Side-chain changes in a minibinder against a Sphingomonadales short-chain dehydrogenase/reductase

The starting design is an 84-residue helical minibinder that lies across a largely loop-built surface of a short-chain dehydrogenase/reductase (SDR) from Sphingomonadales. All structures and binding changes described here are computed, not measured.

Target sequence: MIHRFAGKRVLLTGGASGIGRATAERFAAEGARIVIGDVDLEGASTVAQSLGGKAFSYDARDPAAAGGLVTEAVEVLGGIDILLNVAGIMTWGRFEETSPQAWQRTMDINLSGPFFLIQASIPHLKASKGNVVSVASAGGLHPVYGTSAYGVSKAGVIAITQSAALEFARFGVRANAVAPGGVATPMHEKSSAGGGVDPAIFAEAAGRNMPKLTDRPACTPEEVAAAIAYLASDEARYATGTVLVLDGGQITG

Starting binder sequence: QELKADNVDLDDEESVKEFLNSEEFKDFLRFYARYYLLLFGDAEDDDDIDDDELEKIFQFLFDYQQENPDKDMLEHIAEWLRNR

In silico complex, binder last:
């Protein structure tokens, strides 16, 4: 068994399901001590208990929640070595039909939440010479049909990551992102994070943003977790400000 | 075997109808239906996809394409099939 995170103190958001759960499981299996922040406290507590960790309520829409979550994490862990920004929502909508409310919700959860969580975590990451890994999207690098608000939010995550990398490298703090394409995730996670897709929009998008690897239409949460673990590990000690694309070739060519 | 995607003339209504009913186009729609279910359904991986749900999504997509042929969309689908 690989123990790349033996004794590492990890704060993770979005750990109740999907990529977040798979990431929590991966880091715990490699020896990490885990604190999970999630709006679904019951689901996150179930995951945390199975891993010997703790969970706390966290709503990315409230900037003050970032400070509270970091305080709770530090009380449990004694500090933070790795911050994992995994929480997010998917938002579908025609450009001309995206409401200000859907726009703002998307930005609050996907963009502002990670920013303030990094901001609150920075004193602890400097102390530990730690790192941040954030989940962006291939849609933040190249537009995906019918997802403009989502794409903007995830392009913003890439920009936040690169700004943090630039400003905190002199303290030994790294900041990187993963940019997945389609990832198999449960419907309840998608619904609680921003609602479903208009079936007509999905049908219109057919063929426009498809993976080049054709044996599977999407990767698994465990495959994303593996990429996150690499970037967070000492094996990636020369990587900062980078975006690791996991999209089956979707945005290539 | 030569793909229908290699020979479709998107400016010819009969060529489009033949393509929309081809087995390779239907294979694309089944792949795309699985994509939908992995992104928005309850399946956590490809092996968990429920066949009844898959057939429902496939039929919706197939009917949509029959009623709403779109030259630009069909060109993207044909290109994906040619590069597969």
């Amino acid at each position: 068994m690989i123990h790349r995170f033996a004794g590492k103190r990890v704060l993770l958001t979005g750990g109740a399901s999907g990529i977040g759960r798979a990431t929590a499981e991966r880091f715990a299996a490699e020896g990490a001590r885990i604190v999970i922040g999630d709006v679904d406290l019951e689901g996150a507590s179930t995951v945390a208990q199975s891993l010997g960790g703790k969970a706390f309520s966290y709503d990315a829409r409230d900037p003050a929640a970032a400070g509270g979550l970091v305080t709770e994490a530090v009380e449990v862990l004694g500090g933070i070595d790795i911050l994992l920004n995994v929480a997010g929502i998917m938002t579908w909508g025609r450009f001309e039909e995206t409401s200000p409310q859907a726009w703002q919700r998307t930005m609050d959860i996907n963009l502002s939440g990670p920013f303030f969580l990094i901001q609150a975590s920075i004193p602890h990451l400097k102390a530990s010479k730690g790192n941040v890994v954030s989940v962006a999207s291939a849609g933040g690098l190249h537009p995906v049909y019918g997802t403009s608000a989502y794409g903007v939010s995830k392009a913003g995550v890439i920009a936040i990551t690169q700004s943090a990398a630039l400003e905190f490298a002199r303290f030994g703090v790294r900041a990187n992102a993963v940019a997945p394409g389609g990832v198999a995730t449960p419907m309840h996670e998608k619904s609680s994070a921003g609602g479903g897709v208009d079936p007509a929009i999905f049908a219109e998008a057919a063929g426009r943003n498809m993976p080049k690897l054709t044996d599977r239409p999407a990767c698994t949460p465990e495959e994303v977790a593996a990429a996150i673990a690499y970037l967070a590990s000492d094996e990636a000690r020369y990587a900062t400000g980078t975006v690791l694309v996991l999209d089956g070739g979707q945005i290539t060519g | 075997q030569e793909l229908k995607a290699d020979n479709v003339d998107l400016d010819d209504e009969e060529s489009v109808k033949e393509f929309l009913n081809s087995e390779e186009f239907k294979d694309f729609l089944r792949f795309y239906a699985r994509y939908y279910l992995l992104l928005f359904g309850d399946a956590e991986d490809d092996d968990d996809i429920d066949d009844d749900e898959l057939e429902k999504i496939f039929q919706f997509l197939f009917d949509y394409q029959q009623e709403n042929p779109d030259k630009d969309m069909l060109e993207h689908i044909a290109e994906w099939l040619r590069n597969r």

The binder's second helix supplies most of the interface. Its Phe28, Phe31 and Tyr32 gather around target Met210, while Leu38, Leu39 and Phe40 reach toward target Ala184, Gly182 and Trp92, respectively. The third helix rests on target Pro199, Ala200 and Ala203, and the fourth follows the target from Glu204 to Thr214. Binder Asp70 and Asp72 form salt bridges with target Arg208.

The first round introduces F40L, and predicted affinity falls far below that of the starting design. Binder Phe40 ends the second helix, with its ring against target Trp92, Val197 and Phe202. The variant has no reliable pose, but leucine plausibly offers too little flat surface for these mostly aromatic neighbours.

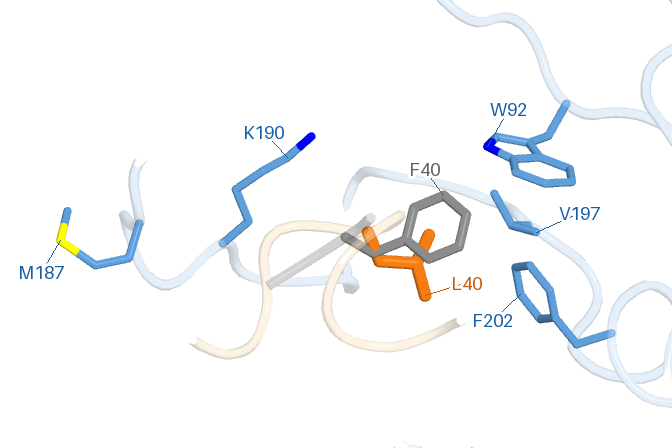
F40L near target Trp92, Val197 and Phe202, with the old side chain gray, the new one orange and target residues blue. Each close-up shows one of several predicted models, with close polar atoms joined by dashes; some don't hold up in repeat predictions, and the text doesn't count them.

According to the prediction, L39I/F60D makes the binder worse at holding the target. Binder Leu39 touches target Gly182 and hydrogen-bonds through its backbone to Lys190, while binder Phe60, in the third helix, covers target Pro199. The variant cannot be placed with confidence. Branching near the backbone at 39 or a charge beside the proline could each be responsible.

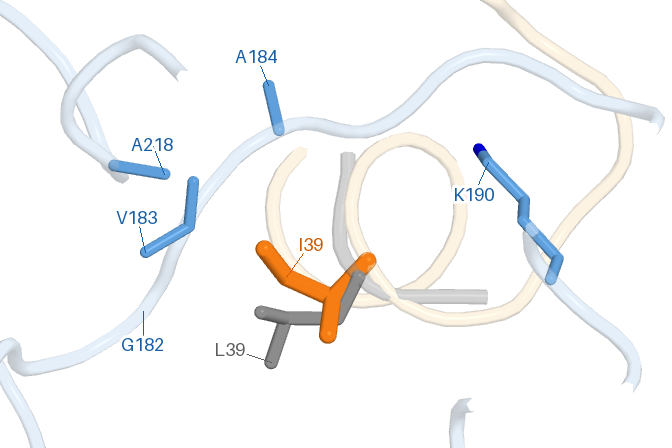
L39I with target Gly182, Ala184 and Lys190.

The next round, F31Y/E44D, probably brings a large loss in affinity. Binder Phe31 nestles among target Met210, Pro211, Thr214, Arg216 and Pro217, and Glu44, in the loop after the second helix, pairs with target Arg21. No dependable pose emerges. The added hydroxyl may be hard to bury, although the shortened acid may also contribute.

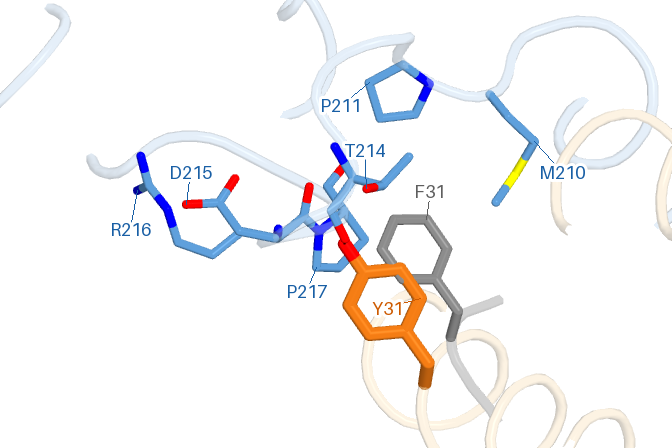
F31Y among target Met210, Pro211, Thr214 and Pro217.

Carrying G41M/A43D, the binder is predicted to bind far worse than the best design so far, still the original. Both loop residues only graze the target, Gly41 near Thr185 to Met187 and Lys190, and Ala43 near Thr185. The variant's placement is uncertain. The loop may need glycine's flexibility, or may lack room for added bulk and charge.

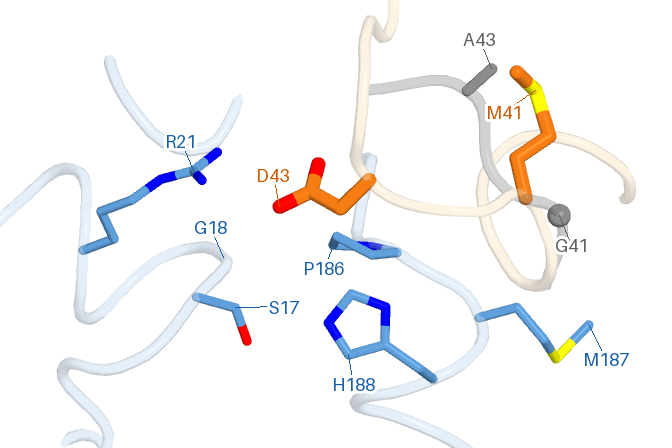
G41M/A43D overlaid on the earlier pose, near target Arg21, Pro186 and Met187.

If the binder acquires L38I/D42Q, the complex is expected to be less stable. Binder Leu38 contacts target Ala184, Pro217 and Ala218, and its backbone bonds to Thr185 and Lys190. Isoleucine retains only Ala184 and Lys190, while loop position 42 remains marginal beside target Met187. The binder shifts, giving its Tyr35 and Tyr36 new contacts but breaking the bridge from its Asp70 to target Arg208. Isoleucine's branched shape may seat the helix end poorly.

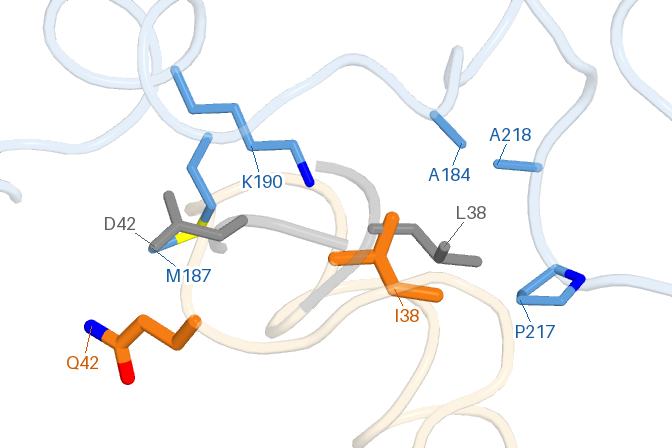
L38I/D42Q with target Ala184, Met187, Lys190 and Pro217.

Variant L38Q/E44L shows a sharp drop in predicted affinity. It puts a polar amide at binder position 38, against nonpolar target Ala184 and Pro217, and removes the acid that pairs with target Arg21. Without a trustworthy pose, the cost of burying that amide is only a possible explanation.

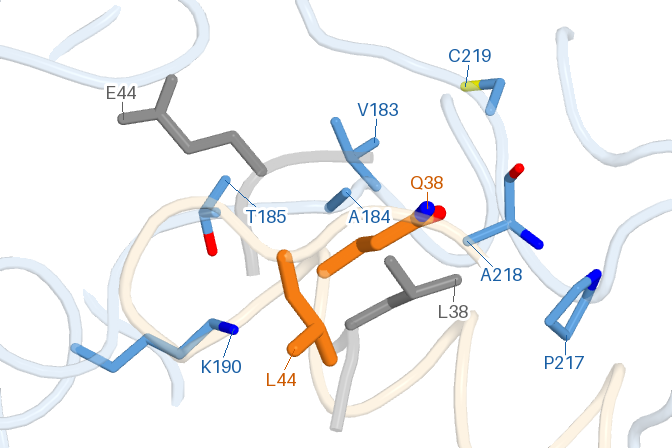
L38Q/E44L superimposed on the earlier pose, near target Ala184, Thr185 and Pro217.

In the prediction, R34V/F40W leaves the binder much worse at holding the target. Binder Arg34, in the second helix, only brushes target Asp215 to Pro217, whereas Phe40 is well packed. The variant finds no convincing pose. Together with F40L, this suggests that the space beside target Trp92 suits phenylalanine's size, though valine, a poor helix former, could share the blame.

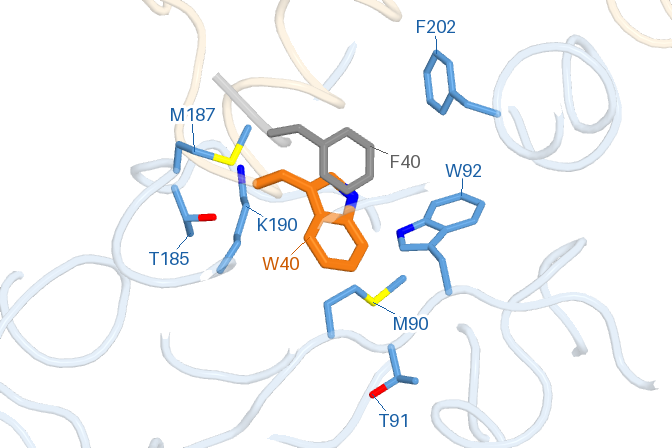
F40W laid onto the earlier pose, beside target Trp92, Met187 and Phe202.

With F60A/L61M, a loss in affinity is the likely result. Alanine at binder position 60 scarcely reaches target Pro199, while Met61 keeps leucine's contact with target Ala203. Binder Tyr36 gains contacts with target Val197 and Pro199, but binder Phe28 leaves Gly207 and Leu38 loses its backbone bond to Thr185. Both variants lacking Phe60 fare worse, consistent with a useful ring over the proline, though neither isolates it.

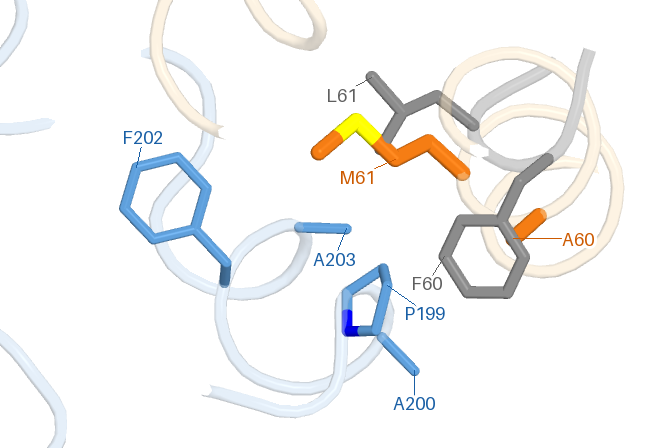
F60A/L61M against target Pro199 and Ala203.

Bearing E44S/M73Q, the binder is predicted to bind better than the best design so far. Binder Ser44 gives up the salt bridge to target Arg21 and rests on Pro186. In the fourth helix, Met73 simply lay against target Glu204 and Ala206; Gln73 hydrogen-bonds to the backbone of Ala203, Glu204 and Ala206 and leans on Arg208. An amide suits the exposed backbone where a target helix ends, which may explain the gain, although serine could contribute. Both mutations are carried forward.

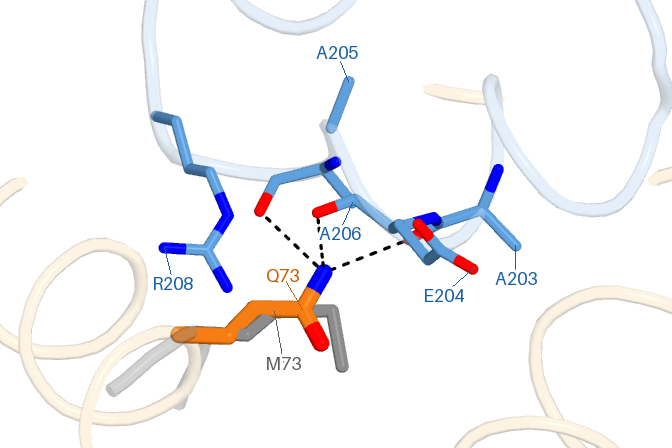
M73Q beside target Ala203, Glu204, Ala206 and Arg208.

Should the binder also acquire L37W/L38W, the modelled complex becomes far less stable. Binder Leu37 hardly meets target Lys190, but Leu38 sits closely against the target loops bearing Ala184 and Pro217. No credible pose results, and two adjacent tryptophans are probably too bulky for this helix end.

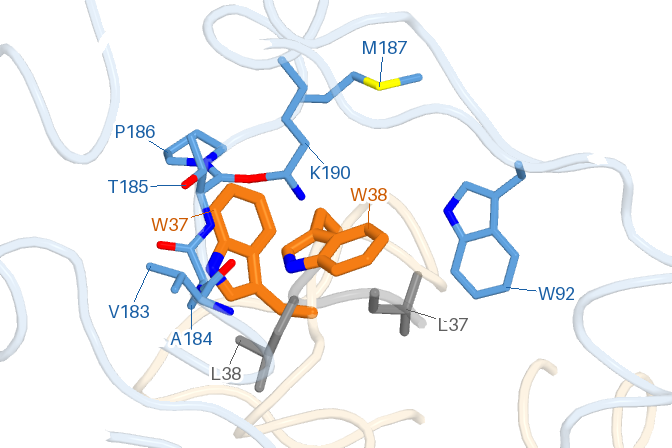
L37W/L38W placed on the earlier pose, near target Ala184, Thr185 and Lys190.

Variant Q65L has higher predicted affinity than the best design so far. Binder position 65, in the third helix, only skims target Ala203 before and after, and a backbone bond between binder Gly41 and target Met187 is lost. The contacts do not explain the gain; leucine may stabilise the binder's own helices. The mutation is retained.

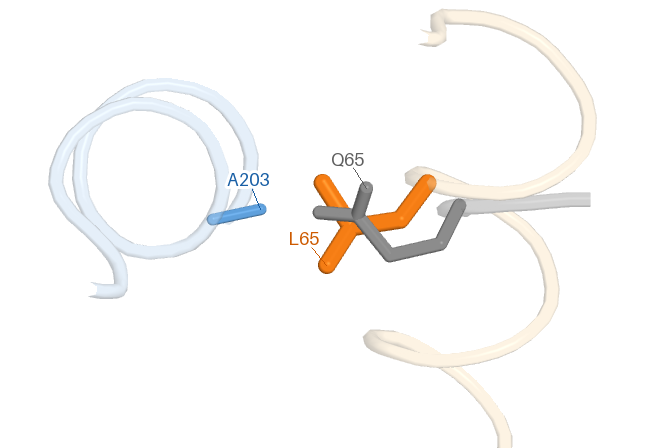
Q65L near target Ala203.

The prediction for Y32L/L39M is a weaker hold on the target. Binder Tyr32 hydrogen-bonds to the backbone of target Phe202 and Ala206 and lies against both, as well as Met210. Leucine loses the hydrogen bonds and Met210, and binder His76 leaves target Gly207. Binder Met39 adds target Val183, and binder Arg34 and Leu61 gain packing, apparently too little to replace the tyrosine.

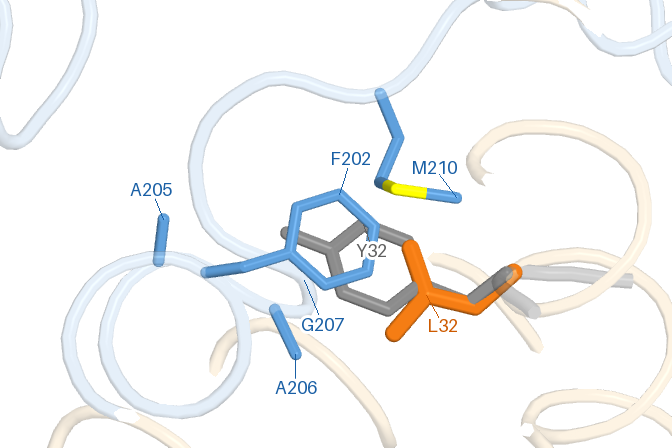
Y32L with target Phe202, Ala206 and Met210.

The Y35M/Y64F round probably yields a gain in affinity. In the second helix, binder Tyr35 touched target Phe202 and Pro217; methionine keeps Pro217 and trades Phe202 for Met210 and Pro211. In the third, Phe64 still covers target Ala200, Ala203 and Glu204 but loses tyrosine's hydrogen bond to Glu204. Binder Leu39 also picks up target Val183. A flexible nonpolar chain may fit between the prolines better than a ring, though the two effects are not separated. Both mutations stay.

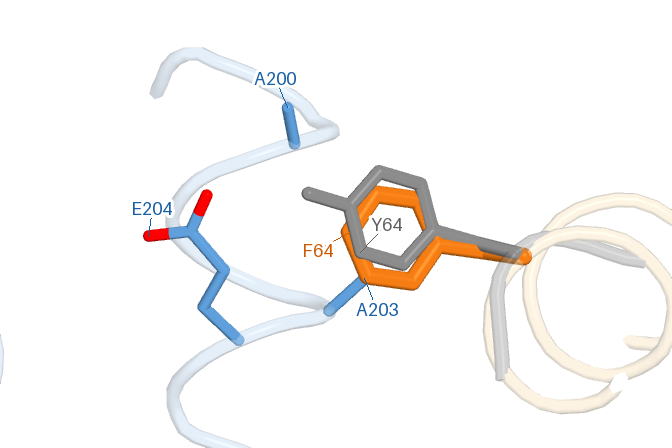
Y64F over target Ala200, Ala203 and Glu204.

With F31M/D72Y in place, the binder is computed to bind far worse than the best design so far. Binder Met31 keeps target Met210 and Pro217 but loses Pro211, Thr214 and Arg216. Tyr72, in the fourth helix, replaces the salt bridge to target Arg208 with a glancing contact. The large loss with both F31Y and F31M points toward a preference for phenylalanine, although each came with another mutation.

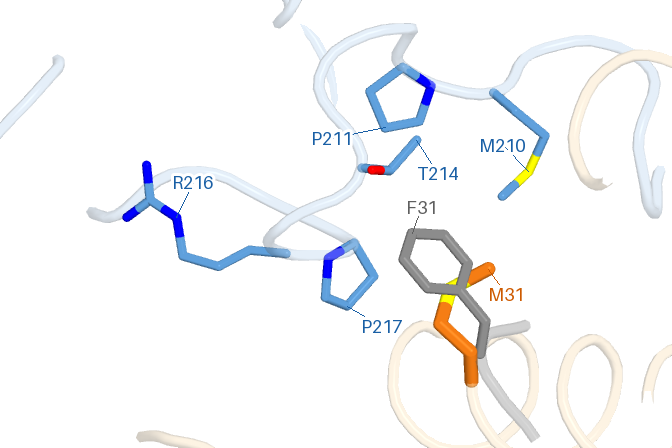
F31M among target Met210, Pro211, Thr214, Arg216 and Pro217.

Assuming the binder acquires L38M/D42E, the complex is predicted to be about as stable as before. Binder Met38 preserves leucine's packing and backbone bonds and adds target Ala218. Binder Glu42 settles against target Met187, while binder Tyr36 loses Val197. Unlike the earlier replacements at 38, methionine is slim, nonpolar and unbranched, which may explain its tolerance. The pair is not adopted.

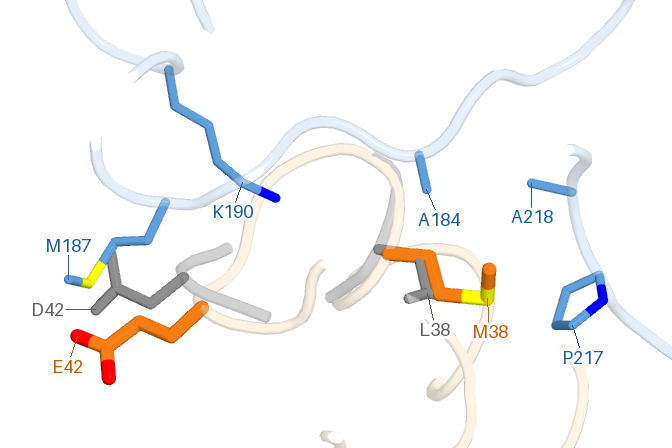
L38M/D42E with target Ala184, Met187, Pro217 and Ala218.

Variant R34K roughly matches the best design so far in predicted affinity. Binder Arg34 now lies on target Pro217, and lysine keeps the charge while largely giving up that contact, which therefore seems to contribute little. Arginine remains.

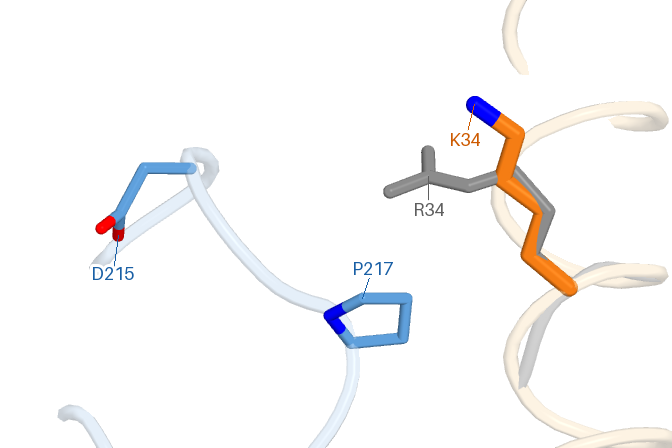
R34K near target Asp215 and Pro217.

According to the prediction, F64Y/D72E makes the binder no better or worse at holding the target. Binder Tyr64 restores the hydrogen bond to target Glu204, while Glu72 loses the Arg208 bridge and finds no lasting partner. Either both interactions are minor or their effects cancel. If they are minor, Met35 and Phe31 become the likelier keys to the Y35M/Y64F and F31M/D72Y results. Neither mutation is kept.

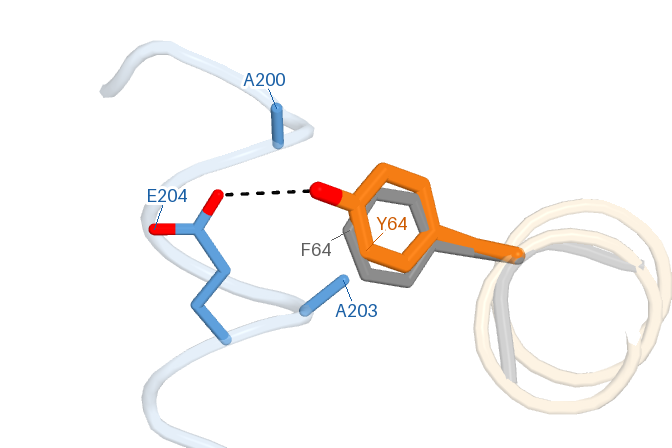
F64Y beside target Ala200, Ala203 and Glu204.

The best design overall carries Y35M/E44S/Y64F/Q65L/M73Q. It has a confidently modelled interface and is predicted to bind far better than the start.

Final binder sequence: QELKADNVDLDDEESVKEFLNSEEFKDFLRFYARMYLLLFGDASDDDDIDDDELEKIFQFLFDFLQENPDKDQLEHIAEWLRNR

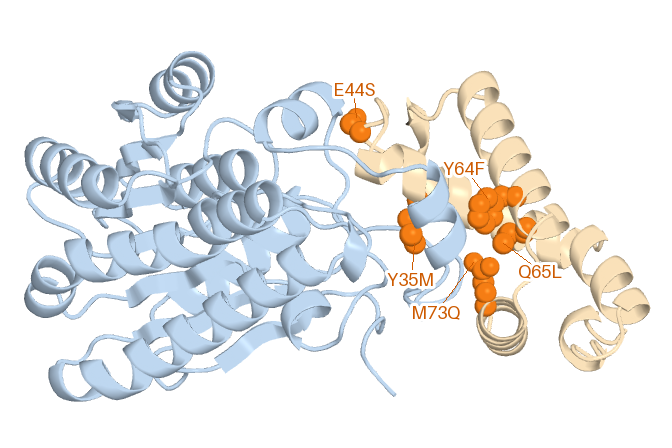
The final complex, with the target pale blue, the binder pale orange and side chains that differ from the start as orange spheres.

For this target, the predictions favor a closely fitted nonpolar second helix, with the caveat that most mutations were tested in pairs. The clearest preference is phenylalanine at binder position 40, against target Trp92, Val197 and Phe202. They also favor Phe31 and Met35 against target Met210, Pro211 and Pro217, leucine or methionine at 38 beside target Ala184, and rings at 60 and 64 over target Pro199 and Ala203. Polar groups appear most useful where they meet exposed target backbone between Phe202 and Ala206, as binder Tyr32 and Gln73 do. The best design also has serine at 44 and leucine at 65, while the salt bridges from binder positions 44 and 72 appear dispensable. The changes to avoid, on these predictions, are resizing the rings at 31 and 40, stripping those at 32 and 60, placing polar, bulky or beta-branched residues at 38, and crowding the loop at 41 and 43.